Side-chain changes in a minibinder against a cytidyltransferase-like protein

The target is a cytidyltransferase-like domain-containing protein from Gammaproteobacteria: MLIQKIGSVHGRFQPFHNEHLDYILEAKKRCDFLWIGLTKYDRENLTNECSHRELDSSNPWMYSERVMMIRLALLEAGIPLSKFAFIPFPIDDPHKISLYIPENVICYTTIREMWNIEKIKRLEKYGYQVYVLKEDYSEDRLQGTNIRELIRNNNPSWTTMVPKAVSNFIISLNKKI

The starting design is a 69-residue minibinder: SALEEARELANSGLSLEKIFSKIGEYAILANPDGDYDEKMDTVREMLDFLSENGLEGMTLDDFDDYYDP

Structure prediction before any mutation:
């Protein structure tokens, strides 16, 4: 067999939700191995070194917790562990992305509005090939902000917005966010 | 101006998602020859204004989420 086709996706995943799963599954159809980039990975409230944590209301789950959410969701969806792995994705400092993935890895994204095109142009400026999976102008999108508020308010409707493995994991953490 | 647009958004009653959509649109249209950083400067200015005027969820992280998958 020839060299594997390697792709990448990236996101903040606070938390990992059903539309994130759809995005990753669509990307996975187009490559043999998928790098899953986590953005905003170096915030102070995301480190294990703290003996107590001060939660950032927009970033309550640490890097390893987000990795576990995604790992469990992809296993539940039938994607074997040999087919994906995780990296930090420094979207705010794109000259540093090449420290984590080589430029020949295809970046998969979607377009919702014109601002997405600006983000694509930025990645291309730094040497990455971008493949647009779909253009989706739907107004009905899951938002991490809304899911986090439902969790904070103990409203169980959030469990339908994320993969079952993710809801089980979040409940098992019993983390106040 | 960006602040006039942000003030209108602050008083609009629009959802968070609609506010982010309009911020992104305005930043592009207000900076037609600008690069990403120039457009992002406009985004930051509008988010800061909205946050200072009491709207919750007006962070760069949440703005980025609206446009990420």
């Amino acid at each position: 067999m020839l060299i594997q086709k390697i792709g990448s996706v990236h996101g903040r995943f606070q938390p990992f939700h059903n539309e994130h799963l759809d995005y990753i599954l669509e990307a996975k159809k187009r490559c043999d191995f998928l790098w899953i980039g986590l953005t905003k990975y170096d915030r102070e409230n995301l480190t294990n070194e703290c003996s107590h944590r001060e939660l950032d209301s927009s970033n309550p789950w640490m890097y390893s917790e987000r990795v576990m959410m995604i790992r469990l969701a992809l296993l539940e969806a039938g994607i074997p562990l040999s087919k994906f792995a995780f990296i930090p994705f420094p979207i705010d400092d794109p000259h540093k992305i090449s420290l984590y993935i080589p430029e020949n890895v295809i970046c998969y994204t979607t377009i919702r509005e014109m601002w997405n095109i600006e983000k694509i142009k930025r990645l291309e400026k730094y040497g990455y090939q971008v493949y647009v999976l779909k253009e989706d102008y739907s107004e009905d999108r899951l938002q991490g902000t809304n899911i986090r508020e439902l969790i904070r308010n103990n409203n169980p409707s959030w469990t339908t917005m994320v993969p079952k493995a993710v809801s089980n994991f979040i409940i098992s953490l019993n983390k106040k966010i | 101006s960006a602040l006039e647009e942000a003030r209108e958004l602050a008083n609009s009653g629009l959802s968070l998602e609609k506010i982010f959509s309009k911020i992104g649109e305005y930043a592009i249209l207000a900076n037609p020859d600008g690069d990403y950083d120039e457009k992002m400067d406009t985004v930051r200015e509008m988010l800061d204004f909205l946050s200072e005027n009491g709207l919750e969820g007006m962070t760069l992280d949440d703005f980025d989420d609206y446009y990420d998958p």

The site centres on target Trp115, which is flanked by Glu113, Met114 and Glu118 and enclosed by side chains from binder helices 2, 3 and 4. The acidic helix 4 also faces a basic patch formed by target Arg12, Lys40 and Arg148. All structures and outcomes here are computed predictions, plausible but untested by experiment. Each variant is built on and compared with the baseline, the best design so far.

D61W+F63I underperforms the starting design in silico. Binder Trp61 spreads over target Leu46, Cys50 and Leu55 but gives up the aspartate's salt bridges to target Lys40 and Arg43, while binder Ile63 loses the phenylalanine's contact with target Trp115. The added surface apparently does not repay these losses.

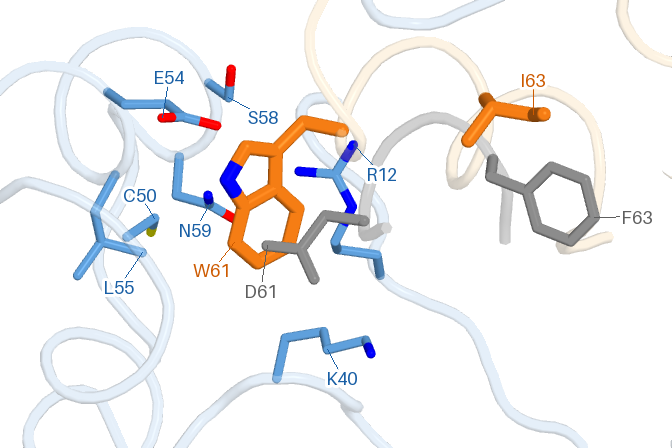
D61W+F63I near target Arg12, Lys40 and Leu55, with old side chains in gray, new ones in orange and target residues in blue. Only one of the repeated predictions is pictured each time, with dashes for its possible hydrogen bonds; the text counts only contacts that most of the models share.

With L16A+E17K+K39I, predicted affinity falls sharply. Binder Ile39, in helix 3, still touches target Trp115 but cannot form the lysine's salt bridge to Glu118. In helix 2, Lys17 trades contact with target Gln143 for a hydrogen bond to the Glu139 backbone, and Ala16 makes no lasting contact. The lost charge pair is a plausible cause, though it is not isolated.

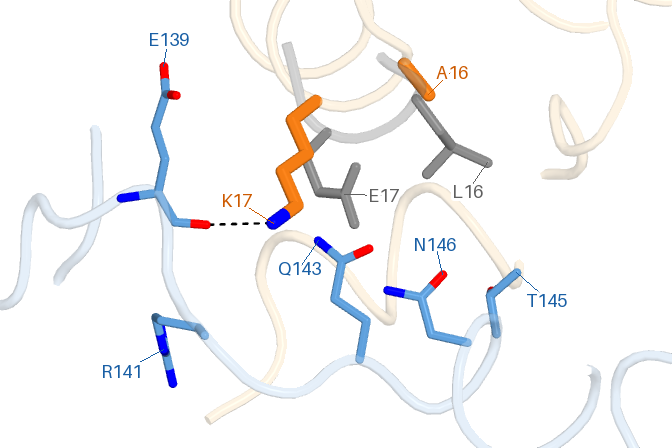
E17K and L16A near target Glu139, Gln143 and Thr145.

K39L+D61Q is inferior by the score. Binder Leu39 still rests against target Trp115 and Glu118, and binder Gln61 keeps a hydrogen bond to target Asn59. Both are neutral, however, and the salt bridges at both positions disappear, suggesting that charge matters at one or both.

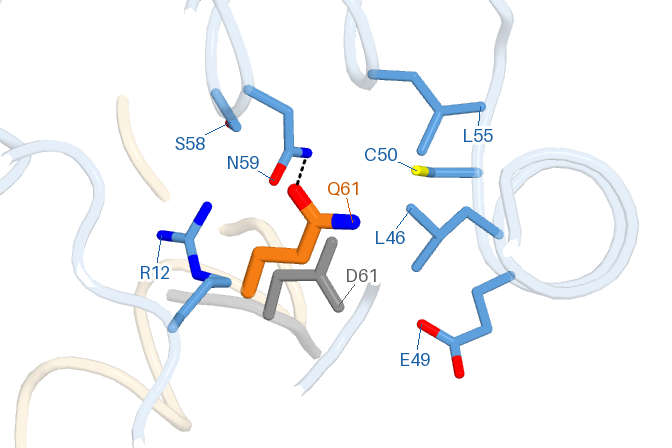
D61Q beside target Arg12, Ser58 and Asn59.

M40R+Y66I is expected to be a much weaker binder. In the baseline, binder Met40 touches target Trp115, and binder Tyr66 lies along target Arg112 and Glu113, hydrogen bonding to both. The variant cannot be placed reliably on the target, so its contacts offer no explanation.

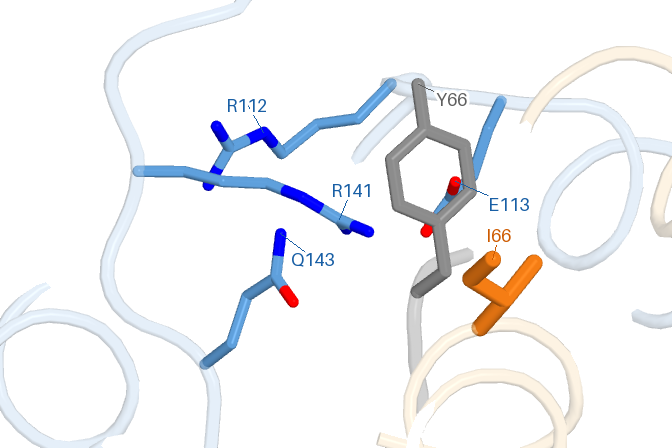
Y66I with target Arg112, Glu113 and Gln143.

Predicted affinity falls with K39M+P69D. At the binder's C-terminus, Asp69 keeps the proline's contacts with target Tyr23 and Thr110 and adds hydrogen bonds and a salt bridge to target Arg141. Binder Met39 preserves the lysine's packing but not its pairing with target Glu118, a loss that may outweigh those gains.

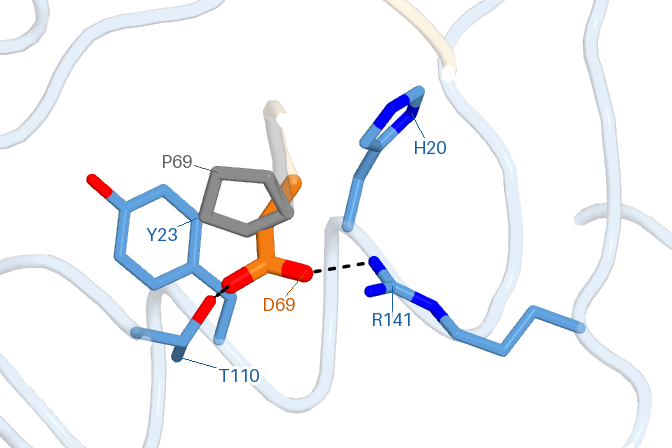
P69D among target His20, Tyr23, Thr110 and Arg141.

I28Y+Y36D underperforms by a wide margin in silico. Binder Ile28 and Tyr36 both lie against target Trp115, and neither replacement does. Binder Asp36 gains a salt bridge to target Arg122 but brings a negative charge close to Glu118. Poorer coverage of the indole and charge repulsion probably both contribute.

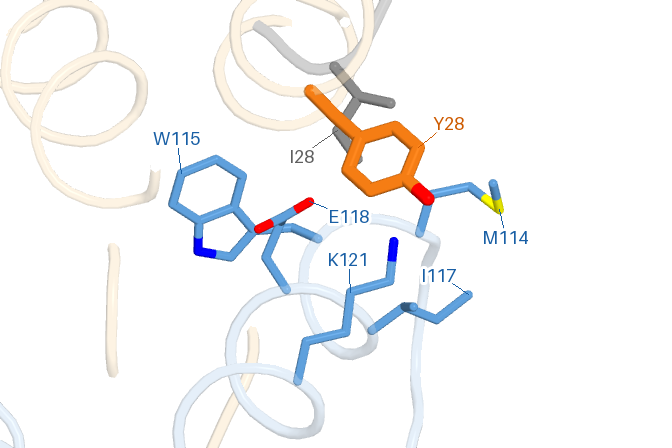
I28Y near target Met114, Trp115 and Glu118.

L16K+D62E leaves predicted affinity about level, and the starting design remains the baseline. Binder position 16 only grazes target Thr145 with either side chain. Binder Glu62 drops a hydrogen bond to that threonine but retains the salt bridges to target Arg12 and Arg148, consistent with a conservative exchange of acids.

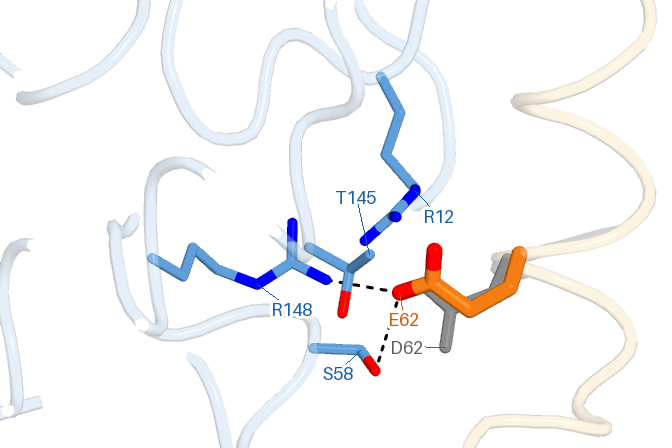
D62E among target Arg12, Ser58, Thr145 and Arg148.

By the score, S21H+G24W+Y67H is far inferior. Binder Ser21 and Tyr67 both hydrogen bond to target Glu113 in the baseline, and binder Gly24 sits at the edge of target Trp115. A tryptophan in place of glycine could crowd this region, but the variant yields no dependable complex in which to check that.

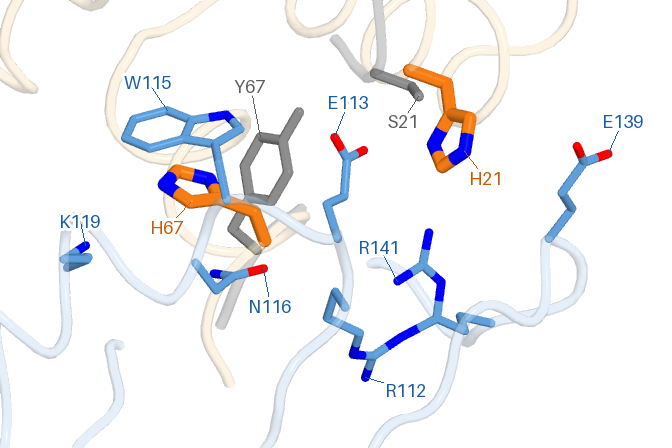
Y67H and S21H near target Glu113, Trp115 and Asn116.

I28V+M40R outperforms the starting design in silico and becomes the baseline. The smaller binder Val28 keeps contact with target Met114 and Trp115, and neighbouring binder Leu29 now reaches Met114 too. Binder Arg40 lies against Trp115 as the methionine did and adds a salt bridge to target Asp92, despite the nearby positive charge of target Lys40. Adding a charge pair while preserving packing may explain the gain, though the two changes are not separated.

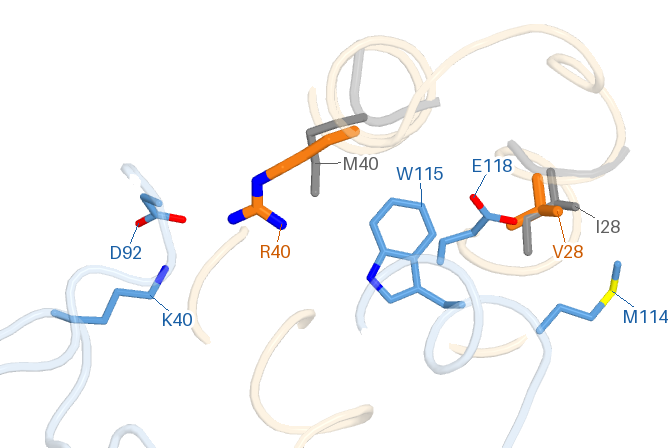
I28V+M40R with target Lys40, Asp92, Met114 and Trp115.

Predicted affinity falls steeply with D64Q+Y67L. Binder Gln64 makes a hydrogen bond to target Lys40 where the aspartate made a salt bridge. Binder Leu67 still touches target Glu113 and Trp115 but has no polar group to replace the tyrosine's hydrogen bond to Glu113. Either loss in helix 4 could be responsible.

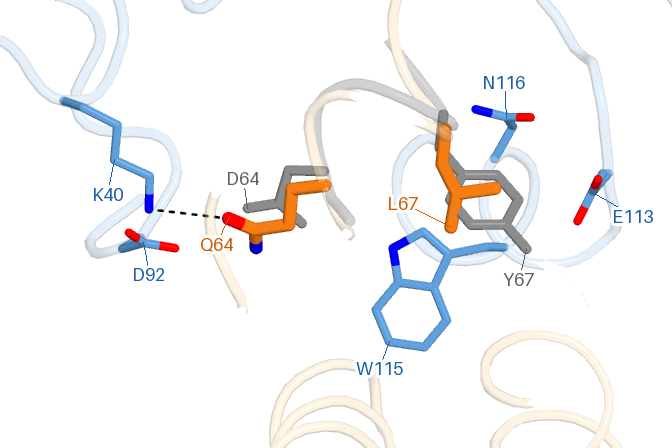
Y67L and D64Q near target Lys40, Glu113 and Trp115.

G24Y+K39Y+Y66N is expected to be a far weaker binder. Binder Tyr24 and Tyr39 both meet target Met114, and binder Asn66 hydrogen bonds to target Gln143, Gly144 and Thr145. The binder shifts, however: its positions 28 and 39 leave target Trp115, and its bonds from Lys39 to Glu118 and from Ser21 to Glu113 are lost. The added bulk may push it out of register.

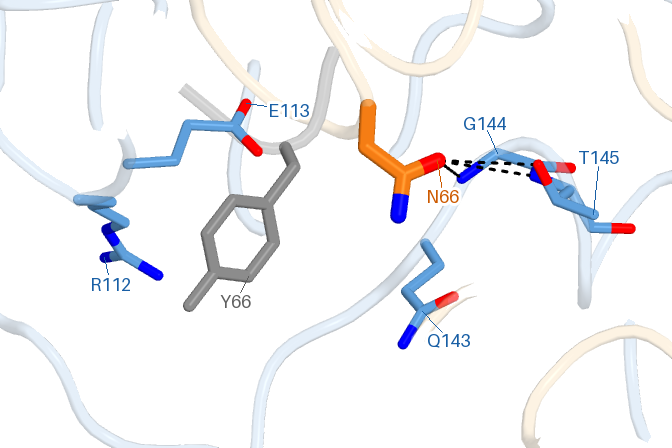
Y66N beside target Glu113, Gln143, Gly144 and Thr145.

V28I+D65Y underperforms heavily in silico. The first change restores the binder's original isoleucine, and the second removes an acid paired with target Arg12. No reliable binding arrangement emerges. Since Ile28 is accommodated in the starting design, Tyr65 is the likelier cause.

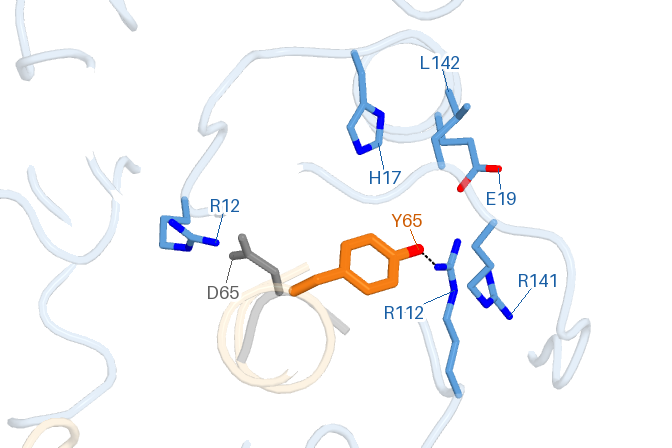
D65Y near target Arg12, His17 and Arg112.

D62E+Y67H is superior by the score, and both changes are carried forward. Binder Glu62 keeps the aspartate's bonds to target Arg12, Ser58, Thr145 and Arg148. Binder His67, unlike the earlier leucine, preserves the hydrogen bond to target Glu113 while still touching Trp115. Binder Val28 also reaches target Glu118, but the contacts differ too little to explain the gain clearly.

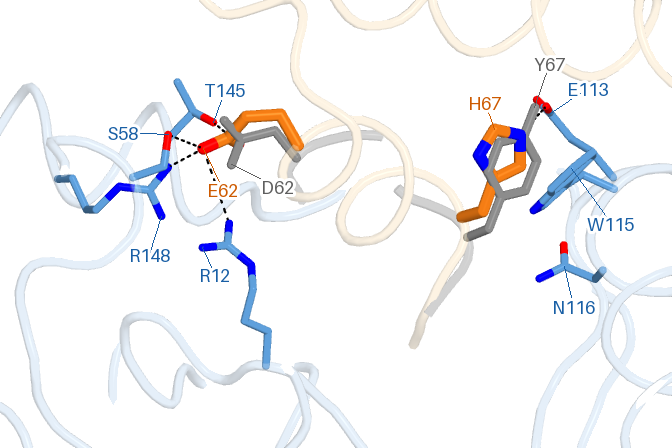
D62E+Y67H with target Arg12, Glu113, Trp115 and Arg148.

E17M+K39R+D61W brings a large fall in predicted affinity. Binder Met17 still touches target Gln143, and binder Arg39 keeps the lysine's packing and salt bridge. The clearest difference is at binder Trp61, which again exchanges salt bridges to target Lys40 and Arg43 for nonpolar contact. This basic patch seems to prefer a small acid.

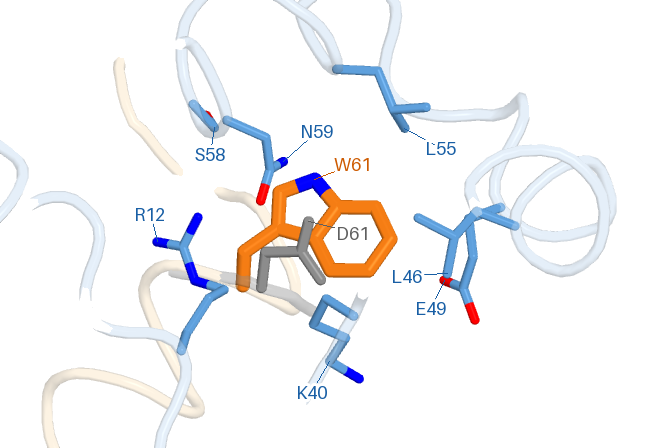
D61W among target Arg12, Lys40, Leu46 and Leu55.

Predicted affinity rises with L16K+Y36F+D65E, which becomes the baseline. Binder Lys16 now hydrogen bonds to target Thr145. Binder Phe36 keeps the tyrosine's contacts with target Trp115, Glu118, Lys119 and Arg122, so the hydroxyl appears dispensable. The longer binder Glu65 moves its salt bridge from target Arg12 to Arg148. Elsewhere, binder Glu62 loses its pairing with Arg12 and binder Arg40 leaves Trp115, so the interface is rearranged and no single change can be credited.

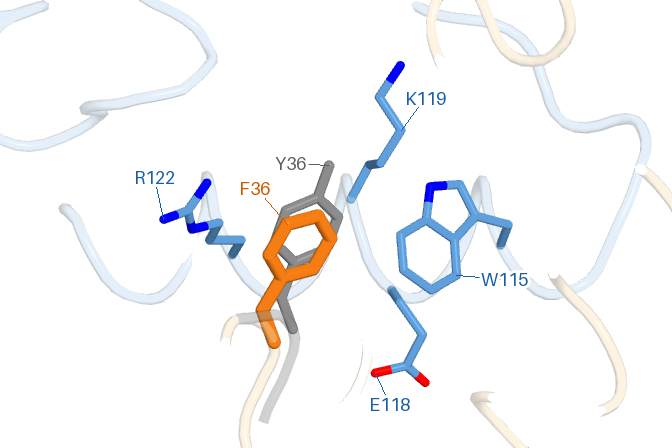
Y36F against target Trp115, Glu118, Lys119 and Arg122.

E25V+K39Y is greatly inferior by the score. In the baseline, binder Glu25 only brushes target Met114, whereas binder Lys39 lies across target Trp115 and pairs with Glu118. The variant has no trustworthy placement, but its outcome agrees with the others that remove the charge at position 39.

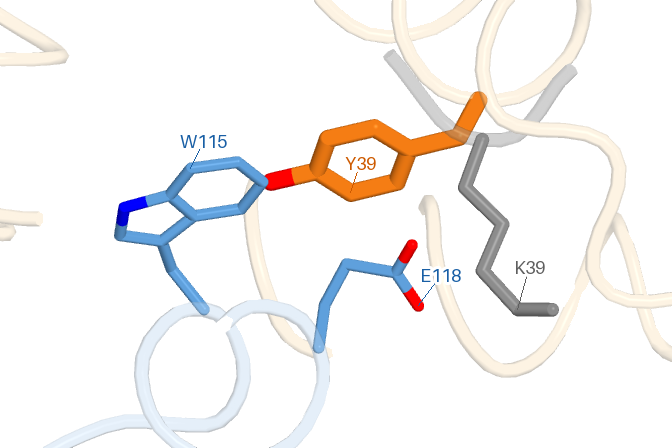
K39Y beside target Trp115 and Glu118.

S21H+V28H is expected to be a weaker binder. Binder His21 retains the serine's hydrogen bond to target Glu113. Binder His28 gains a hydrogen bond to target Glu118 but, like the earlier tyrosine there, loses contact with Trp115. A compact aliphatic side chain probably fits this spot better than a ring.

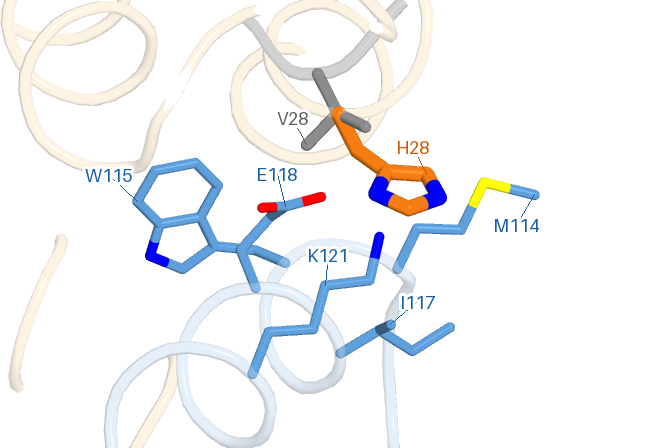
V28H near target Met114, Trp115, Ile117 and Glu118.

The best design overall carries L16K+I28V+Y36F+M40R+D62E+D65E+Y67H. It far outperforms the starting design in silico, and its interface is predicted with confidence. Its sequence is: SALEEARELANSGLSKEKIFSKIGEYAVLANPDGDFDEKRDTVREMLDFLSENGLEGMTLDEFDEYHDP

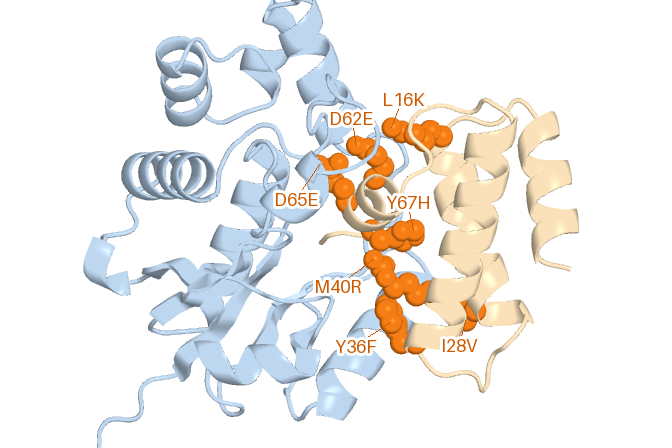
The whole final complex, with the target in pale blue, the binder in pale orange and side chains that differ from the start as orange spheres.

The predictions favor a binder that surrounds target Trp115 with a small branched residue at position 28, aromatic rings at 36 and 63, and valine at 43. Binder Lys39 suits the edge of this cluster, offering both an aliphatic stem and a charge for target Glu118. Target Glu113 is best met by hydrogen-bond donors, here binder Ser21, Tyr66 and His67. Acids at binder positions 61, 62, 64 and 65 complement target Arg12, Lys40 and Arg148, with glutamate accepted at 62 and 65. Binder Arg40 and Lys16 add polar links to target Asp92 and Thr145, respectively.

Because every variant combines changes, these preferences are inferences. On that basis, the predictions favor keeping the charges at binder position 39 and along helix 4, avoiding large rings at 24, 28 and 61, and not trading salt bridges or the hydrogen bonds to target Glu113 for extra nonpolar surface.